User: The target is bL28, a protein of the large ribosomal subunit of Rickettsia typhi.

Target sequence: MSRKCELTGVSVLYGNNVSHSQRKTRRRFEPNLRSVKFRSDITDEVYRLSVNARCIRSVEKAGGFDEYILKANNDVLSSTARAIKQKIIDIKAVESL

Starting minibinder: LREMIEHSKREYKAMVRAYRRHARERERAHPENSPEREEEEQRTADRMMATIPAMLANTQALMALL

Structure prediction before any mutation:
Amino acid sequence: MSRKCELTGVSVLYGNNVSHSQRKTRRRFEPNLRSVKFRSDITDEVYRLSVNARCIRSVEKAGGFDEYILKANNDVLSSTARAIKQKIIDIKAVESL
Amino acid sequence: LREMIEHSKREYKAMVRAYRRHARERERAHPENSPEREEEEQRTADRMMATIPAMLANTQALMALL
């Protein structure tokens, strides 16, 4: 199982202050990942992704998976998410003709 | 030329409809599908999607001639 969120490319990295002594303890190595089904109303596909729990709330806040992924900056999306975004863009372009 | 453009648009929309239908049927069958069957279904979906960008570019090139 990948330690990376399949929606964002963000690993679990918090800011480390230099004086912070937690360097010697095991760093929390959670990405706190959960397996989630996301459905696109544009492709009608279901994507089964392992994502950071924060992503689940972000998708809900955006109003759905399609809204979230179209709004997101490509720089923060994983390569998997960018491929899905491109499918959605391509289908929307066909429907706009 | 305009007739060619309209025919091309109908073909794209038919492809999108077929893509969506395949996705819905695939999800309905998902609880019973083996991993191997799901790989086949993914390859089918990938083949359908791969045609869309080229068809869009061709139609856009034709429209630029108007």

Where is the site?

Reply: The binder's two helices lie against a target helix bearing Asp90, Ile91 and Val94, the tail residue Leu97, and a loop and strand region with charged Lys37, Asp44, Glu45 and Arg48. All structures and outcomes here are predicted rather than measured, so real binding may differ.

User: Each trial is compared with the baseline, the best design so far. The first makes Lys13Leu and Glu27Leu in the starting binder. Lys13 grazes target Val94 and Leu97, while Glu27 rests on target Val46 and forms salt bridges with Lys37 and Arg48. What happens?

Reply: The pair is predicted to be strongly deleterious, and no reliable complex emerges. Leucine cannot pair with the target's positive charges, a likely cause, though the two replacements are not separated.

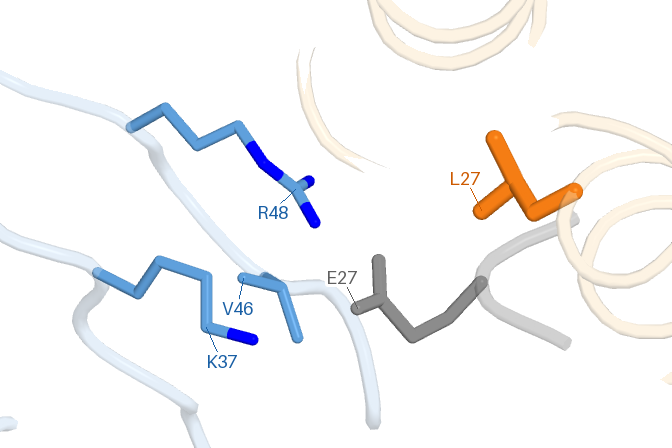
Glu27Leu is overlaid on the baseline pose, with the old side chain gray, the new one orange, and target Lys37, Val46 and Arg48 blue. These views use one predicted model apiece and draw its polar contacts as dashes; only those that persist from model to model count as bonds in the text.

User: What about Ala23Thr, His30Phe and Leu56Phe? On the target, Ala23 touches Asp44 and Glu45, His30 hydrogen-bonds to Arg48, and Leu56 meets Ala93, Val94 and Leu97.

Reply: A large deleterious effect is predicted, leaving the binder's placement uncertain. Phenylalanine lacks histidine's hydrogen-bonding nitrogens, which may matter at position 30.

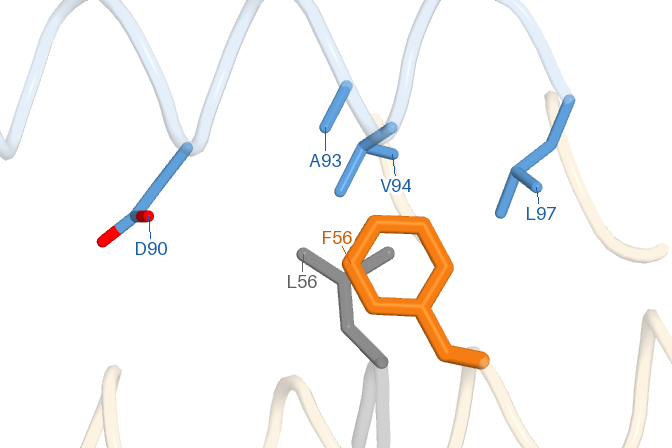
Leu56Phe appears beside target Ala93, Val94 and Leu97.

User: And Tyr12Phe, Arg20Lys and Glu27Ala? Tyr12 lies against target Val94 and Leu97. Arg20 hydrogen-bonds to the target's Ile42 backbone, touches Asp44 and pairs with Glu95. Binder Glu27 has its two salt bridges.

Reply: These are predicted to be deleterious. Phe12 and Lys20 keep the old contacts, but Ala27 only brushes target Val46, and binder His30 and Ile52 lose packing. The missing salt bridges seem the likeliest explanation.

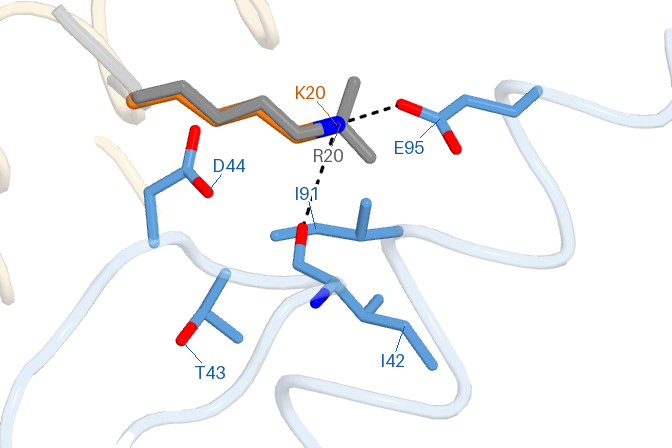
Arg20Lys is shown with target Ile42, Asp44 and Glu95.

User: How do Ala23Val, Glu41Leu and Leu56Tyr fare? Ala23 sits against target Asp44 and Glu45, binder Glu41 has no consistent partner, and Leu56 covers target Ala93, Val94 and Leu97.

Reply: Together they are predicted to be strongly beneficial, and all three enter the baseline. Val23 keeps alanine's partners, Leu41 makes no stable contact, and Tyr56 touches only target Ala93. Binder Tyr12 gains a hydrogen bond to the target's Asp90 backbone, while some contacts lapse, including Arg20's salt bridge. Valine may fill its space better and leucine may stabilize the binder's helix, but no single replacement can be credited.

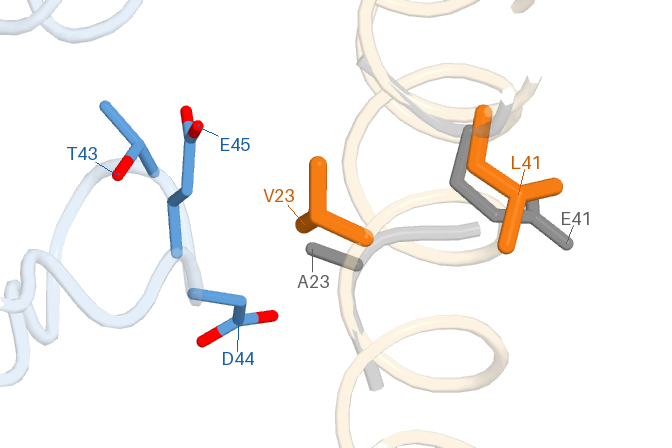
Ala23Val and Glu41Leu are drawn with target Thr43, Asp44 and Glu45.

User: From that baseline, what do Tyr12Trp, Arg20Lys and Glu27Gln do? Tyr12 bonds to the target backbone at Asp90 and Val94, Arg20 does so at Ile42, and Glu27 pairs with target Arg48.

Reply: The prediction is strongly deleterious, with no dependable pose. Glutamine removes a complementary charge, and tryptophan may be too bulky.

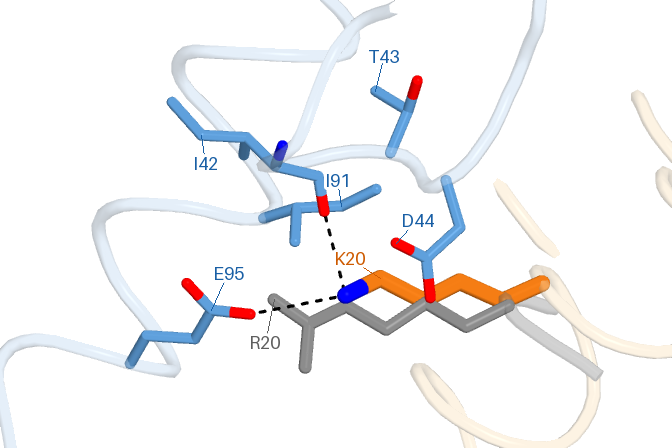
Arg20Lys appears near target Ile42, Asp44 and Glu95.

User: Suppose Tyr12Trp comes with Arg20Leu and Ile52Arg? Tyr12 and Arg20 make those backbone bonds, and Ile52 leans on target Asp90 and Ile91.

Reply: This too is predicted to be highly deleterious, and the binder cannot be placed confidently. Leucine's side chain cannot donate Arg20's hydrogen bond, one of several possible causes.

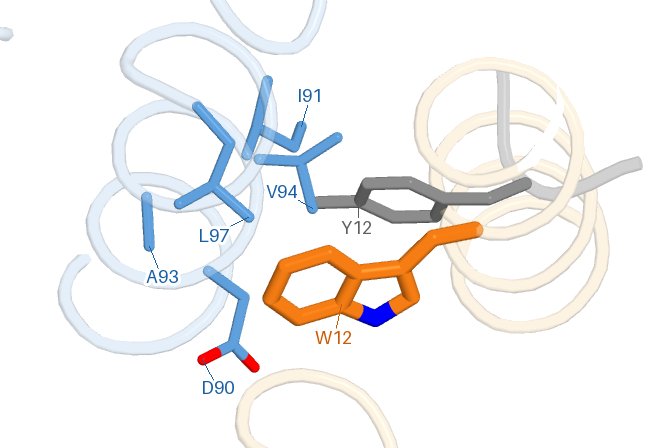
Tyr12Trp is shown beside target Asp90, Val94 and Leu97.

User: What of Met49Leu, Pro53Arg and Tyr56His, in the binder's second helix? Met49 contacts target Lys87 and Ile91, Pro53 target Asp90, and Tyr56 target Ala93.

Reply: They are predicted to be strongly deleterious. Arg53 adds a salt bridge to target Asp90 and His56 keeps its partner, but Leu49 misses target Ile91, and binder Ile52 leaves Asp90. An exposed charge pair may not repay the lost packing.

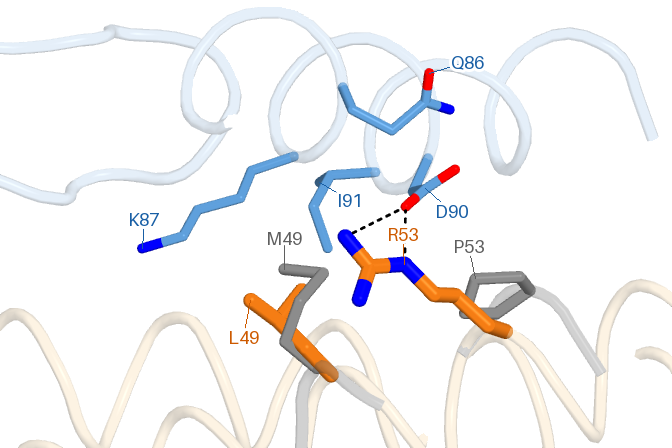
Met49Leu and Pro53Arg are drawn with target Lys87, Asp90 and Ile91.

User: And Arg20Gln with Glu27His? Arg20 engages target Ile42 and Asp44, and Glu27 target Val46 and Arg48.

Reply: The predicted effect is large and deleterious. Gln20 keeps the backbone bond but loses Asp44, His27 only skims the target, and binder His30 lets go of Arg48. Both replacements remove a charge facing its opposite, which probably contributes.

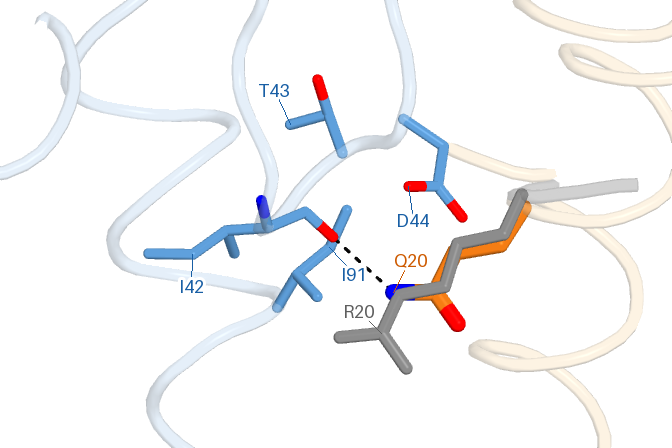
Arg20Gln appears with target Ile42, Thr43 and Asp44.

User: What follows from Ile52Tyr and Tyr56Trp? Ile52 touches target Asp90 and Ile91, and Tyr56 touches target Ala93.

Reply: This trial is predicted to be strongly deleterious and yields no trustworthy arrangement. Two larger side chains one turn apart may crowd the target helix.

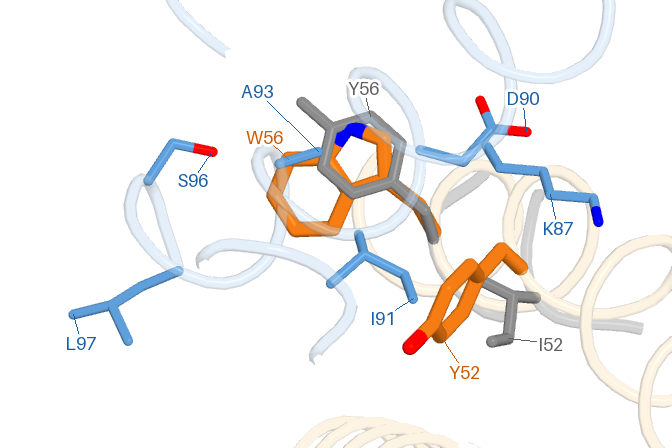
Ile52Tyr and Tyr56Trp are overlaid on the baseline pose near target Asp90, Ile91 and Ala93.

User: How about His30Arg and Pro53Arg? His30 hydrogen-bonds to target Arg48, and Pro53 rests against target Asp90.

Reply: A heavily deleterious result is predicted. Arg53 again pairs with Asp90, while binder Tyr12 and Ile52 each lose a contact. Arg30 puts a positive charge beside target Arg48, so repulsion plausibly adds to the cost.

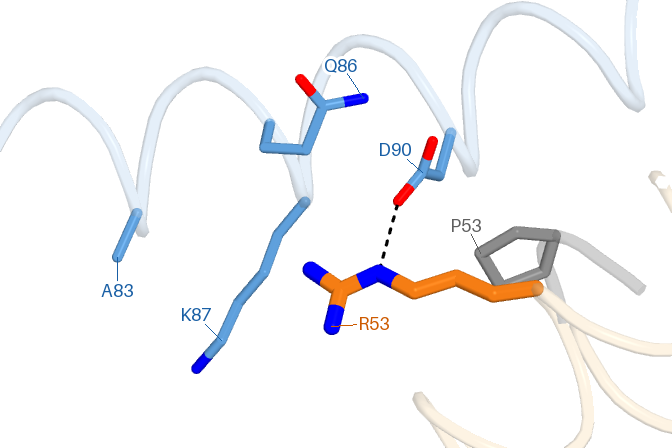
Pro53Arg is shown with target Gln86, Lys87 and Asp90.

User: And Tyr19Trp, His30Trp and Met63Tyr? Tyr19 hydrogen-bonds to target Glu45 and touches Ile91, His30 bonds to target Arg48, and Met63 just reaches target Leu97.

Reply: The set is predicted to be strongly deleterious. Without a reliable pose the cause is unclear, though bulkier rings could disrupt both hydrogen bonds.

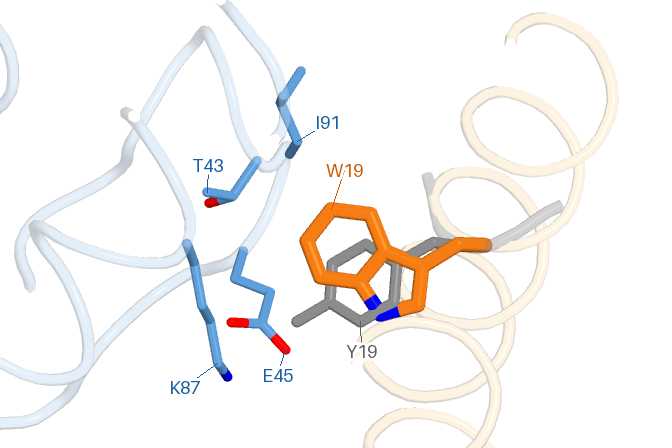
Tyr19Trp appears among target Glu45, Lys87 and Ile91.

User: What do Arg20Glu and Tyr56Leu give? Arg20 contacts target Ile42 and Asp44, and Tyr56 lies on target Ala93.

Reply: They are predicted to be severely deleterious, with the binder's position unresolved. Glutamate cannot donate the backbone hydrogen bond and would bring negative charge toward Asp44, making it the likelier cause.

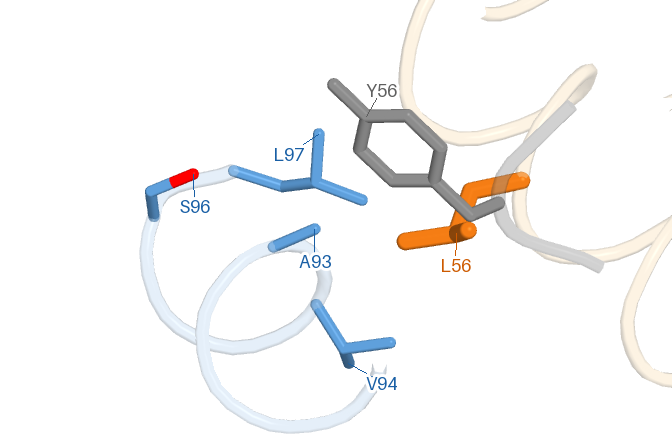
Tyr56Leu is drawn beside target Ala93, Val94 and Leu97.

User: What about Tyr12Ala, Glu27Asn and Met49Leu? Tyr12 bonds to the target's Asp90 and Val94 backbone, Glu27 pairs with target Arg48, and Met49 spans target Lys87 and Ile91.

Reply: This combination is predicted to be deleterious. Ala12 still touches Val94, Leu49 keeps only Lys87, and Asn27 bonds to the target's Asp44 backbone. Binder Lys13 and Arg20 also gain backbone bonds, but positions 27 and 30 both lose target Arg48, which may outweigh those gains.

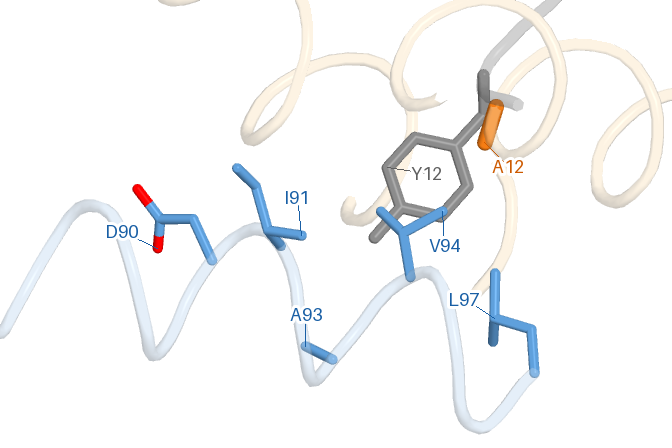
Tyr12Ala is shown with target Asp90, Val94 and Leu97.

User: And Arg20Lys, His30Asp and Pro53His? The old residues meet the target at Ile42 and Asp44, at Arg48, and at Asp90, respectively.

Reply: Their effect is predicted to be strongly deleterious. Lys20 keeps the backbone bond and His53 hydrogen-bonds to Asp90, yet Asp30 finds no lasting partner and binder Glu27 loses its salt bridge. Binder Val23 and Arg24 also lose packing against Asp44, suggesting a looser hold on the target strand.

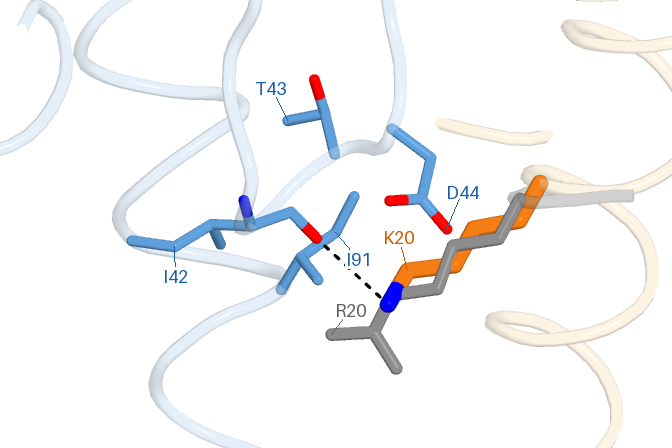
Arg20Lys appears beside target Ile42, Thr43 and Asp44.

User: How do Val16Ile and Arg20Val fare? Val16 touches target Val94, and Arg20 target Ile42 and Asp44.

Reply: The prediction is highly deleterious, and no convincing complex forms. Val20 would forfeit both charge and hydrogen bond, although Ile16 may contribute too.

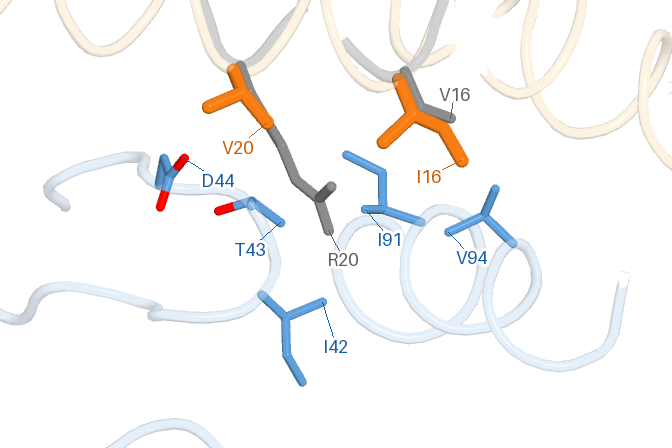
Val16Ile and Arg20Val are overlaid on the baseline pose with target Ile42, Asp44 and Val94.

User: What happens with Tyr12Ala and Tyr56Leu? Tyr12 bonds to the target backbone at Asp90 and Val94, and Tyr56 touches target Ala93.

Reply: The pair is predicted to be beneficial and becomes the baseline. Ala12 keeps contact with Val94, while Leu56 covers target Ala93, Val94 and Leu97. Binder Lys13 gains packing and a backbone bond at Leu97, and binder Val16 regains target Ile91. Smaller side chains may let the helices settle closer. Both replacements also occur in deleterious combinations, so their companions appear to matter.

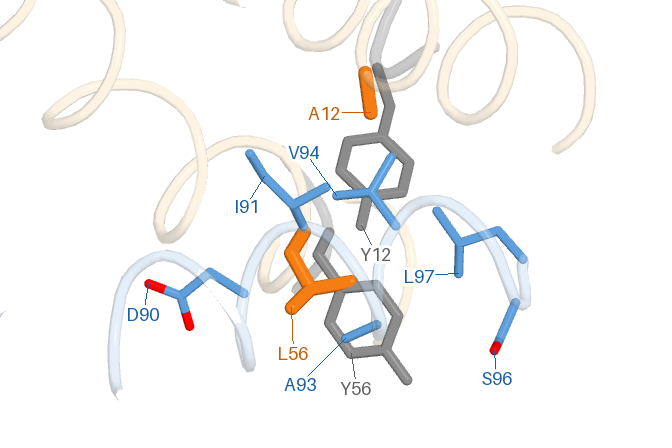
Tyr12Ala and Tyr56Leu are drawn with target Ile91, Ala93, Val94 and Leu97.

User: Which design ranks best overall?

Reply: That last variant, whose net replacements Tyr12Ala, Ala23Val and Glu41Leu are together predicted to be strongly beneficial relative to the start, with a confidently modelled interface.

Final sequence: LREMIEHSKREAKAMVRAYRRHVRERERAHPENSPEREEELQRTADRMMATIPAMLANTQALMALL

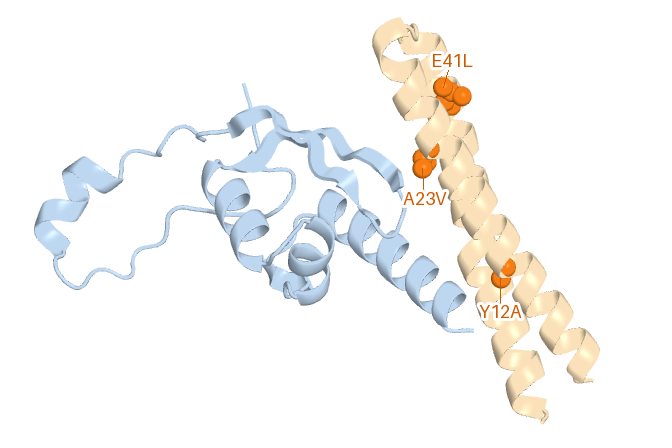
The whole final complex shows the target in pale blue and the binder in pale orange, with side chains that differ from the start as orange spheres.

User: What does this target want from a binder?

Reply: Since replacements always come in groups, single-position preferences are inferences. Along the target's loop and strands, the predictions favor complementary polar groups: binder Arg20 for the Ile42 backbone and Glu95, binder Arg24 for Asp44, binder Tyr19 for Glu45, and binder Glu27 and His30 for Arg48, with Glu27 also reaching target Lys37.

Against target Ile91, Ala93, Val94 and Leu97, they favor nonaromatic hydrophobic side chains, namely binder Ala12, Val16, Met49 and Leu56, with Lys13 bonding to the target's tail. Binder Val23 and Leu41 accompany the best results. The predictions disfavor combinations that remove the charge at binder position 20 or 27, replace His30 or Pro53, or put tryptophan in the interface.